The starting design was a nanobody (VHH) of 120 residues directed at an aminomethyltransferase folate-binding domain-containing protein from Alphaproteobacteria. All structures and binding outcomes here were predicted by computer, and none was measured.

Target sequence: MTATRLFDRAVIRLSPREGSGESVADFLQGLVTSDVRKLLPVWTGLLSPQGKALFDFVVWPAGADMLIDCEAAAADALVRRLSMYRLRKAIDIARDDGVSVHWRAHLGDAAAADPRLPGLGERWIAAIDAADPDESETGADAAWLAHRLALGVTEGRAELGDGETLWLECNAAELHGVSFTKGCFVGQENTARMNWRQKVNRRLVVVPLARSDEKRRRVAYPELGLAVDHLRIEDIAPELAPAWLTAGLS

Starting design: EVQLLESGGGLVQPGGSLRLSCAASGFDLDESVMSWVRQAPGKGPEWVSAIVWVVGRTDYADSVKGRFTISRDNSKNTLYLQMNSLRAEDTAVYYCAKINPYGGDAIEYRGQGTLVTVSS

Predicted structure:
């Protein structure tokens, strides 16, 4: 039986307090780069006012609630950041340790395709069985890492940076992580300006480690022989650009 | 060390205007929710307004909506409260505060306050 659980992911639950009439979707809609009022799940970012990536994550429907599927290591910081934006809205924001994120490489009949690319496989959130709390399980994290890097898909703070990289440099347009028609979000002005002026001259790219530019390297994965580099477009060898990125480079 | 220094209080006639300032230092304003809280003589503290510093998102108590405006100047690390159409019931000591967003309106730090008196 192939492991599916991604232990490096955590789930944050946003819930309207009972009787409050608050909309979690409306709250997130004003903050994140994607349209959370349309089809979910969606990949998205929470940016600095300057349009730099702070967090990337997947938003999932849960009735009146919404779930954020994010890096476990960043989950507490993301709760803190979202709570700051809540002000006095009657919305509870907290980790939900009763659910986990799951993935498999093959598309089936009923599970959601990853919103970034169908080739990434299927992804879902499921309740954790309390009878199986084995912390020694490795899960599917290593397989996910290898699979997404083979497709050239970058994610997470180590690769995207923490306030260092423009959202469009993270390939957000090509990976369906931004809407320019949804209304306001944090960092929108600069993100839209860079898009309209076609001034996105650098991209995050997965490269063979042997071909990585050490001065531009964000992360090395020696066991996979890969790295994530932040390269000028003219420095991206054509054979290293994944097909989904190539159209965006013109 | 956190420092919050209010200024701009004084005596003003009903219908008048006043602008309060708060110089802030000793913490990361871009990670902060800042607020004005007031305390009238013989009464408990009352929340007036708040701002999420990094993005400028604001909220107001119903009693001051449309009359008061919270703002900040990022280059001067200064919080402001523009108070228009002042009324006698606005008479209070006004405090600049750093708010803990996890605990509702819990105040982490506040200044010494500045007195606003609205009187004929």
């Amino acid at each position: 039986m192939t492991a599916t659980r991604l232990f490096d992911r955590a789930v944050i639950r946003l819930s309207p307090r009972e009787g409050s009439g608050e909309s979690v979707a409306d709250f997130l809609q004003g903050l994140v780069t994607s349209d959370v009022r349309k089809l979910l799940p969606v990949w998205t970012g929470l940016l600095s006012p300057q349009g730099k990536a702070l967090f990337d994550f997947v938003v999932w429907p849960a009735g009146a609630d919404m779930l954020i599927d994010c890096e476990a290591a960043a989950a507490d910081a993301l709760v803190r950041r979202l709570s700051m934006y809540r002000l006095r809205k009657a919305i509870d924001i907290a980790r939900d340790d009763g659910v986990s994120v799951h993935w498999r490489a093959h598309l089936g009949d009923a599970a959601a395709a990853d919103p970034r690319l169908p080739g990434l496989g299927e992804r879902w959130i499921a309740a954790i069985d309390a009878a199986d709390p084995d912390e020694s399980e490795t899960g599917a994290d290593a397989a996910w890492l290898a699979h997404r890097l083979a497709l050239g898909v970058t994610e997470g703070r180590a690769e995207l940076g923490d306030g260092e990289t423009l959202w469009l440099e993270c390939n957000a347009a090509e990976l369906h992580g931004v809407s320019f028609t949804k209304g306001c979000f944090v960092g929108q002005e600069n993100t839209a300006r860079m898009n309209w002026r076609q001034k996105v001259n650098r991209r995050l790219v997965v490269v063979p480690l042997a071909r990585s530019d050490e001065k531009r390297r964000r992360v090395a994965y020696p066991e996979l022989g890969l790295a994530v580099d932040h390269l000028r477009i003219e420095d991206i060898a054509p054979e290293l650009a994944p097909a989904w990125l190539t159209a965006g480079l013109s | 060390e956190v420092q919050l220094l209010e200024s701009g209080g004084g005596l003003v006639q009903p219908g008048g205007s006043l602008r309060l300032s708060c110089a802030a230092s000793g913490f990361d304003l871009d990670e902060s929710v800042m607020s004005w809280v007031r305390q009238a003589p013989g009464k408990g503290p009352e929340w007036v307004s708040a701002i999420v510093w990094v993005v400028g998102r604001t909220d107001y108590a119903d009693s001051v909506k449309g009359r008061f405006t919270i703002s900040r100047d990022n280059s001067k690390n200064t919080l402001y409260l523009q108070m228009n159409s002042l009324r006698a019931e606005d008479t209070a000591v006004y405090y600049c505060a750093k708010i803990n967003p996890y605990g509702g309106d819990a105040i982490e730090y506040r200044g010494q306050g500045t007195l606003v008196t609205v009187s004929s």

Residues are numbered sequentially along each chain, without an antibody scheme. The binder sat mainly on target residues Arg80 to Arg88, where a helix runs into a loop. In CDR1, Glu31 formed a salt bridge with target Arg81, and Val33 rested on target Met84. In CDR2, Val52, Val54, Val55, Arg57 and Asp59 together covered the target's Pro49, Met84, Tyr85 and Leu87.

In CDR3, Pro101 touched target Met84 and made a backbone hydrogen bond to target Arg86, while Tyr102 lay against target Arg80 and Ser83. Binder Asp105 paired with target Arg88, which also met the framework's Trp47.

## Step 1: positions 33 and 57

Swapping binder Val33 to Glu and Arg57 to Leu made predicted affinity much lower. The old residues had touched target Met84 and Leu87, respectively, and the variant had no reliable pose. A charge beside the nonpolar methionine may have been costly, but neither swap was tested alone.

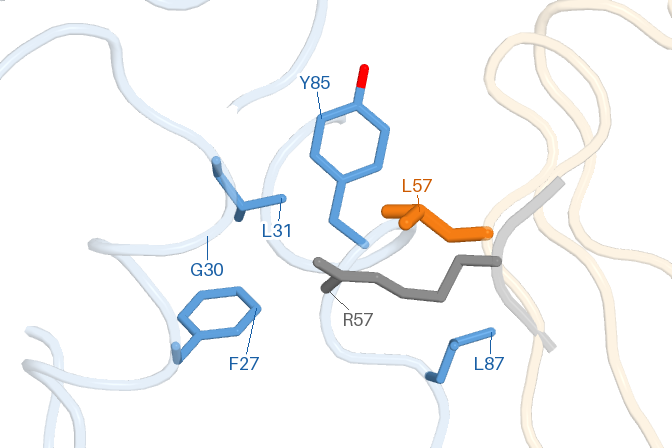
Arg57 to Leu near target Leu31, Tyr85 and Leu87, with the old side chain gray, the new one orange and target residues blue. Throughout, dashed lines are the polar contacts of just the one model drawn; the discussion ignores those that don't recur across predictions.

## Step 2: positions 55 and 57

With Val55 to Tyr and Arg57 to Trp, the binder ranked far lower than the start. Val55 had fitted against target Pro49 and Tyr85, and Arg57 against target Leu87. The added aromatic bulk may have crowded CDR2, though the modelled complex was too uncertain to show it.

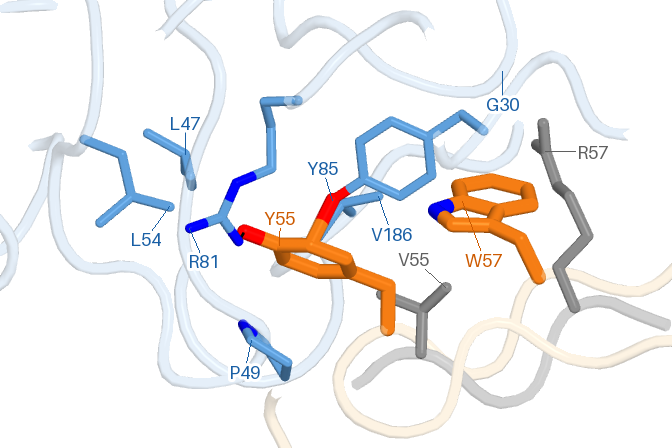
Val55 to Tyr and Arg57 to Trp, with target Pro49, Tyr85 and Val186.

## Step 3: positions 52 and 57

Binder Val52 to Tyr, paired with Arg57 to Phe, ranked far lower and could not be placed with confidence. Val52 had nestled among target Met84, Tyr85 and Leu87, where a ring may not fit, although the phenylalanine could also have contributed.

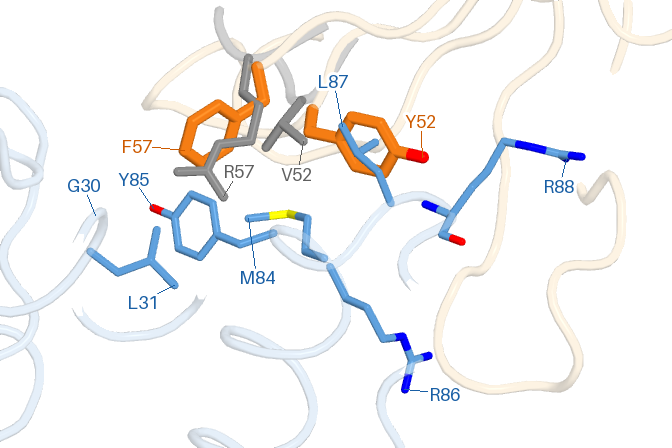
Val52 to Tyr and Arg57 to Phe, laid onto the earlier pose beside target Met84, Tyr85 and Leu87.

## Step 4: position 57

Arg57 to Trp alone left the binder's predicted affinity about the same, and the start remained the best design so far. The side chain traded contact with target Leu87 for target Leu31, Tyr85 and Val186, apparently an even exchange. This tolerance points to Val55 to Tyr, alone or in combination, as the trouble in step 2.

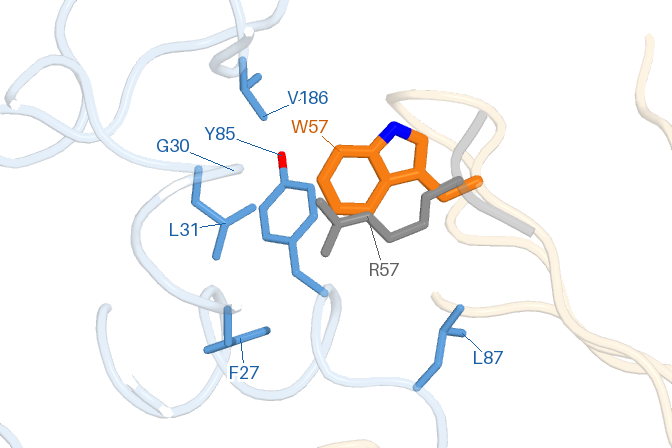
Arg57 to Trp among target Leu31, Tyr85, Leu87 and Val186.

## Step 5: position 33

Predicted affinity was much lower after binder Val33 to Lys. The valine's contact with target Met84 gave way to no dependable pose. Together with step 1, this suggests that a long, charged side chain of either sign suits the spot poorly.

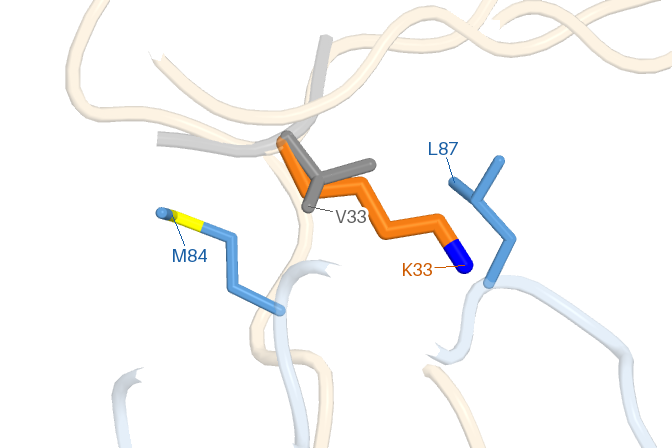
Val33 to Lys, laid onto the earlier pose near target Met84 and Leu87.

## Step 6: position 102

The CDR3 swap Tyr102 to Trp ranked about level with the start and was not kept. Tyrosine had touched target Arg80 and Ser83, whereas tryptophan touched only Arg80. Either ring could apparently lie against the arginine, with no benefit from the larger one.

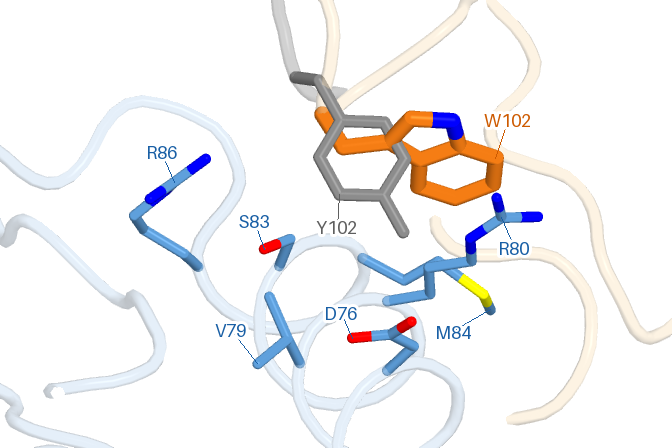
Tyr102 to Trp beside target Arg80 and Ser83.

## Step 7: position 101

Binder Pro101 to Val gave much higher predicted affinity and became the best design so far. Valine kept the contact with target Met84 and the backbone hydrogen bond to target Arg86, and also reached target Arg80 and Ser83. Elsewhere, binder Glu31 gained a salt bridge to target Arg80, binder Arg57 hydrogen-bonded to the backbone of target Gly30, and binder Asp105 settled against target Arg88. A branched side chain on a less constrained backbone may have seated the loop more closely on the helix.

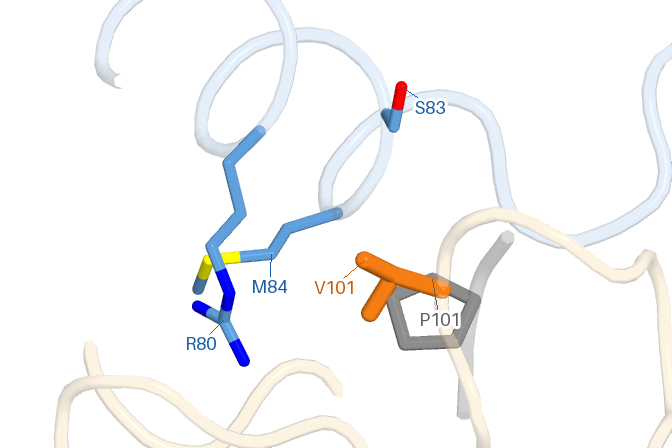
Pro101 to Val with target Arg80, Ser83 and Met84.

## Step 8: positions 101 and 105

Returning binder Val101 to Pro while swapping Asp105 to Gly ranked far lower than the step 7 design. No trustworthy pose emerged. The pair removed both the valine on the target helix and the carboxylate paired with target Arg88, so the cost could not be assigned to either.

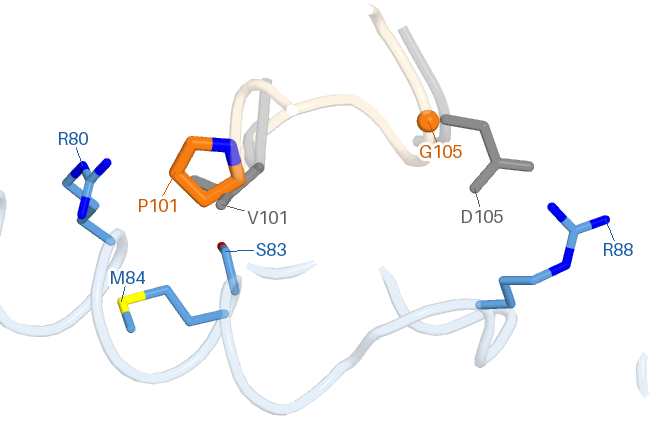
Val101 to Pro and Asp105 to Gly, laid onto the earlier pose with target Arg80, Met84 and Arg88.

## Step 9: position 104

Gly104 to Leu in CDR3 sent predicted affinity far lower. The glycine had made no lasting target contact and the variant's placement was uncertain, so contacts did not explain the result. Glycine permits unusual backbone angles, which this version of the loop may have needed.

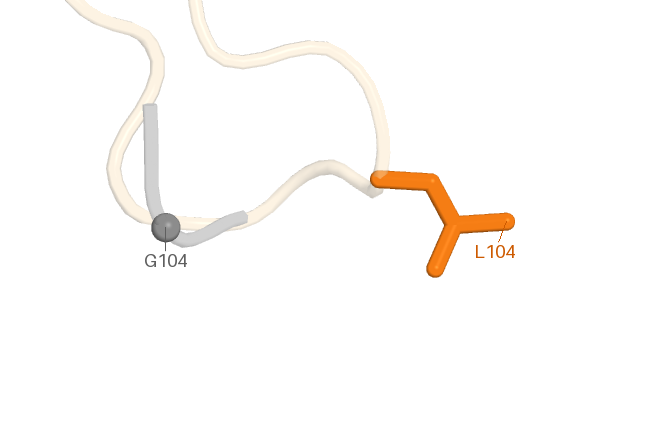
Gly104 to Leu, laid onto the earlier pose, with no target residue close enough to draw.

## Step 10: positions 57 and 101

Binder Arg57 to Ile with Val101 to Pro ranked about the same as the step 7 design, which was retained. Ile57 lay against target Tyr85 in place of the hydrogen bond to target Gly30, and Pro101 touched only target Met84. Binder Glu31 lost its bonds to target Arg80, but binder Lys98 no longer held a like charge near that arginine. Binder Val33 and Tyr102 gained contacts with target Leu87 and Ser83, respectively. Given step 7, isoleucine plausibly offset the proline's cost.

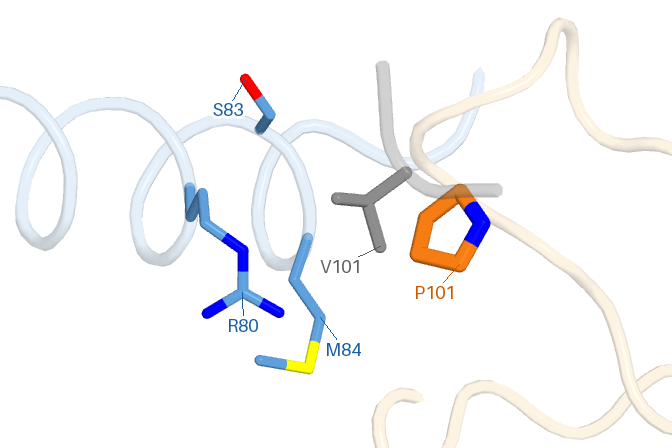
Val101 to Pro beside target Arg80, Ser83 and Met84.

## Step 11: position 33

The binder carrying Val33 to Trp ranked far lower and had no convincing pose. Tryptophan is largely nonpolar but much bigger than valine, so the space beside target Met84 probably limits size as well as charge.

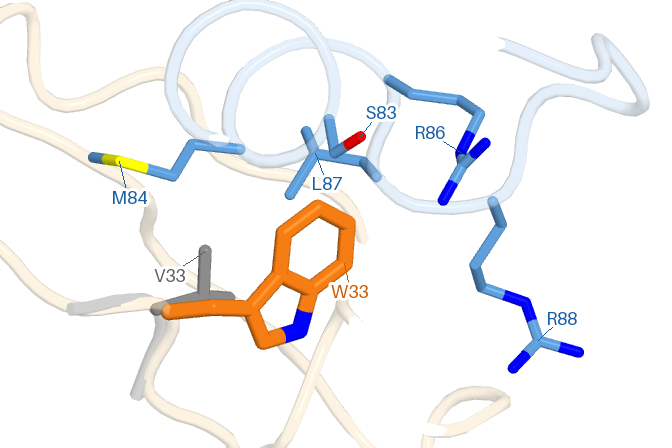
Val33 to Trp, laid onto the earlier pose near target Met84, Arg86 and Leu87.

## Step 12: positions 103 and 104

Predicted affinity was higher with binder Gly103 to Asp and Gly104 to Leu, and both were carried forward. Neither glycine had steadily touched the target, nor did Asp103, but Leu104 now lay against target Leu87 and Arg88. Contact with target Ser83 and the backbone hydrogen bond to target Arg86 passed from binder Val101 to Tyr102, while binder Arg57 lost its bond to target Gly30. Since the same leucine fared badly in step 9, Asp103 may have shaped the loop so that it could reach this nonpolar surface.

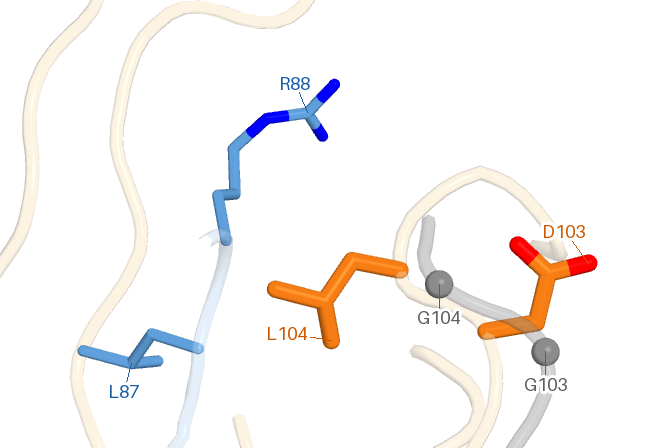
Gly103 to Asp and Gly104 to Leu, with target Leu87 and Arg88.

## Step 13: position 34

Met34 to Leu in CDR1 ranked higher than the step 12 design and became the best design so far. Neither side chain made steady target contact, leaving the gain unexplained. An effect on the nanobody's internal packing, next to Val33, is one possibility.

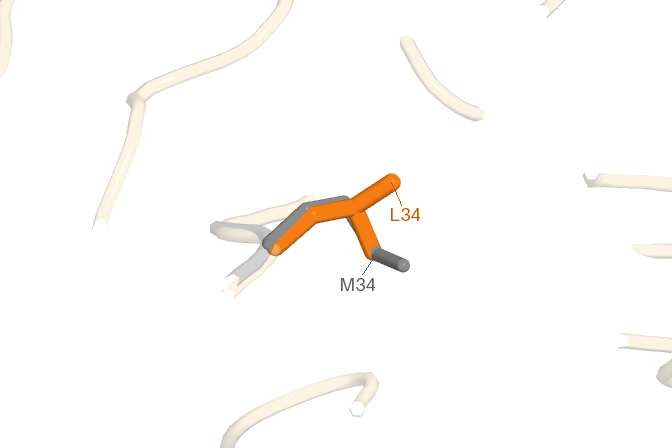
Met34 to Leu, with no target residue near enough to be shown.

## Step 14: position 52

After binder Val52 to Leu, predicted affinity was much lower. Leucine still touched target Met84 and Tyr85 but lost Leu87, and binder Val33 came away from target Met84. Binder Arg57 exchanged a hydrogen bond to the backbone of target Tyr85 for packing against that residue, and binder Val101 regained its bond to target Arg86. Even one extra carbon, with different branching, seemed to disturb a close fit.

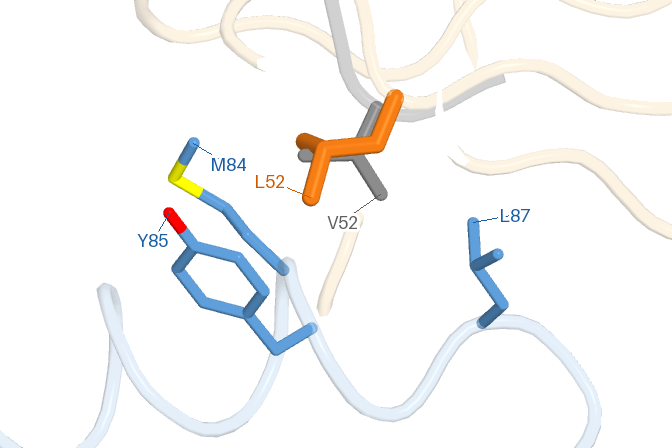
Val52 to Leu among target Met84, Tyr85 and Leu87.

## Step 15: position 106

Ala106 to Ile in CDR3 left the ranking essentially unchanged and was not adopted. Neither residue engaged the target steadily, so the added nonpolar surface presumably had nothing there to cover.

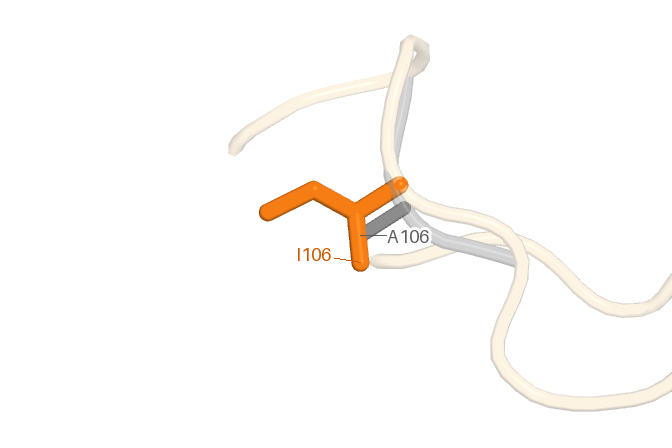
Ala106 to Ile, with no target residue within drawing range.

## Step 16: position 59

Binder Asp59 to Leu ranked lower than the step 13 design. Aspartate had touched target Leu87, and leucine touched both that residue and target Arg88, so lost packing did not explain the drop. A negative charge near the arginine may have been worth more than the extra contact.

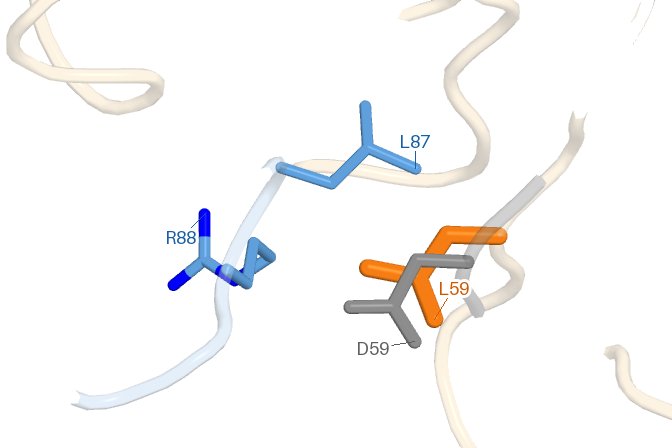
Asp59 to Leu beside target Leu87 and Arg88.

## The resulting design

The step 13 design was the best overall and ranked far higher than the start, with a confidently predicted interface. It carried Met34 to Leu, Pro101 to Val, Gly103 to Asp and Gly104 to Leu.

Final design: EVQLLESGGGLVQPGGSLRLSCAASGFDLDESVLSWVRQAPGKGPEWVSAIVWVVGRTDYADSVKGRFTISRDNSKNTLYLQMNSLRAEDTAVYYCAKINVYDLDAIEYRGQGTLVTVSS

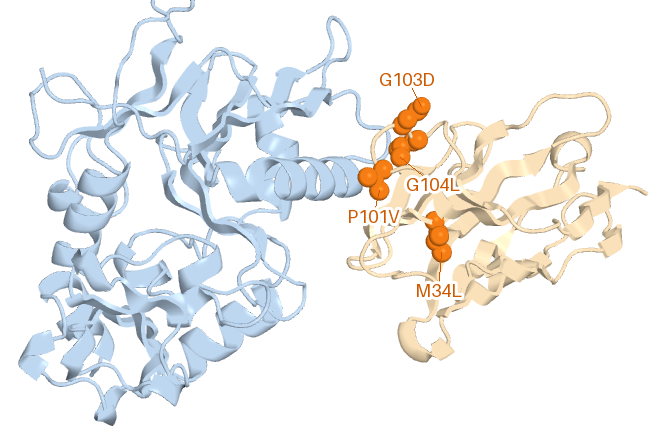
The whole final complex, with the target pale blue, the binder pale orange and side chains that differ from the start as orange spheres.

## What this target wants

The predictions favored compact nonpolar side chains around target Met84, Tyr85 and Leu87, with valine at binder positions 33, 52 and 101, and probably 55. They also favored Leu104 against target Leu87 and Arg88 when Asp103 accompanied it, and Leu34 away from direct contact. Acidic residues complemented the flanking arginines: binder Glu31 paired with target Arg80 and Arg81, and binder Asp105 with target Arg88, though neither was tested alone. Binder position 102 accepted either tyrosine or tryptophan against target Arg80, and position 57 tolerated tryptophan.

The predictions argued against charge or bulk at binder position 33, enlarging Val52, replacing Asp59 with leucine, and introducing Leu104 while position 103 remained glycine.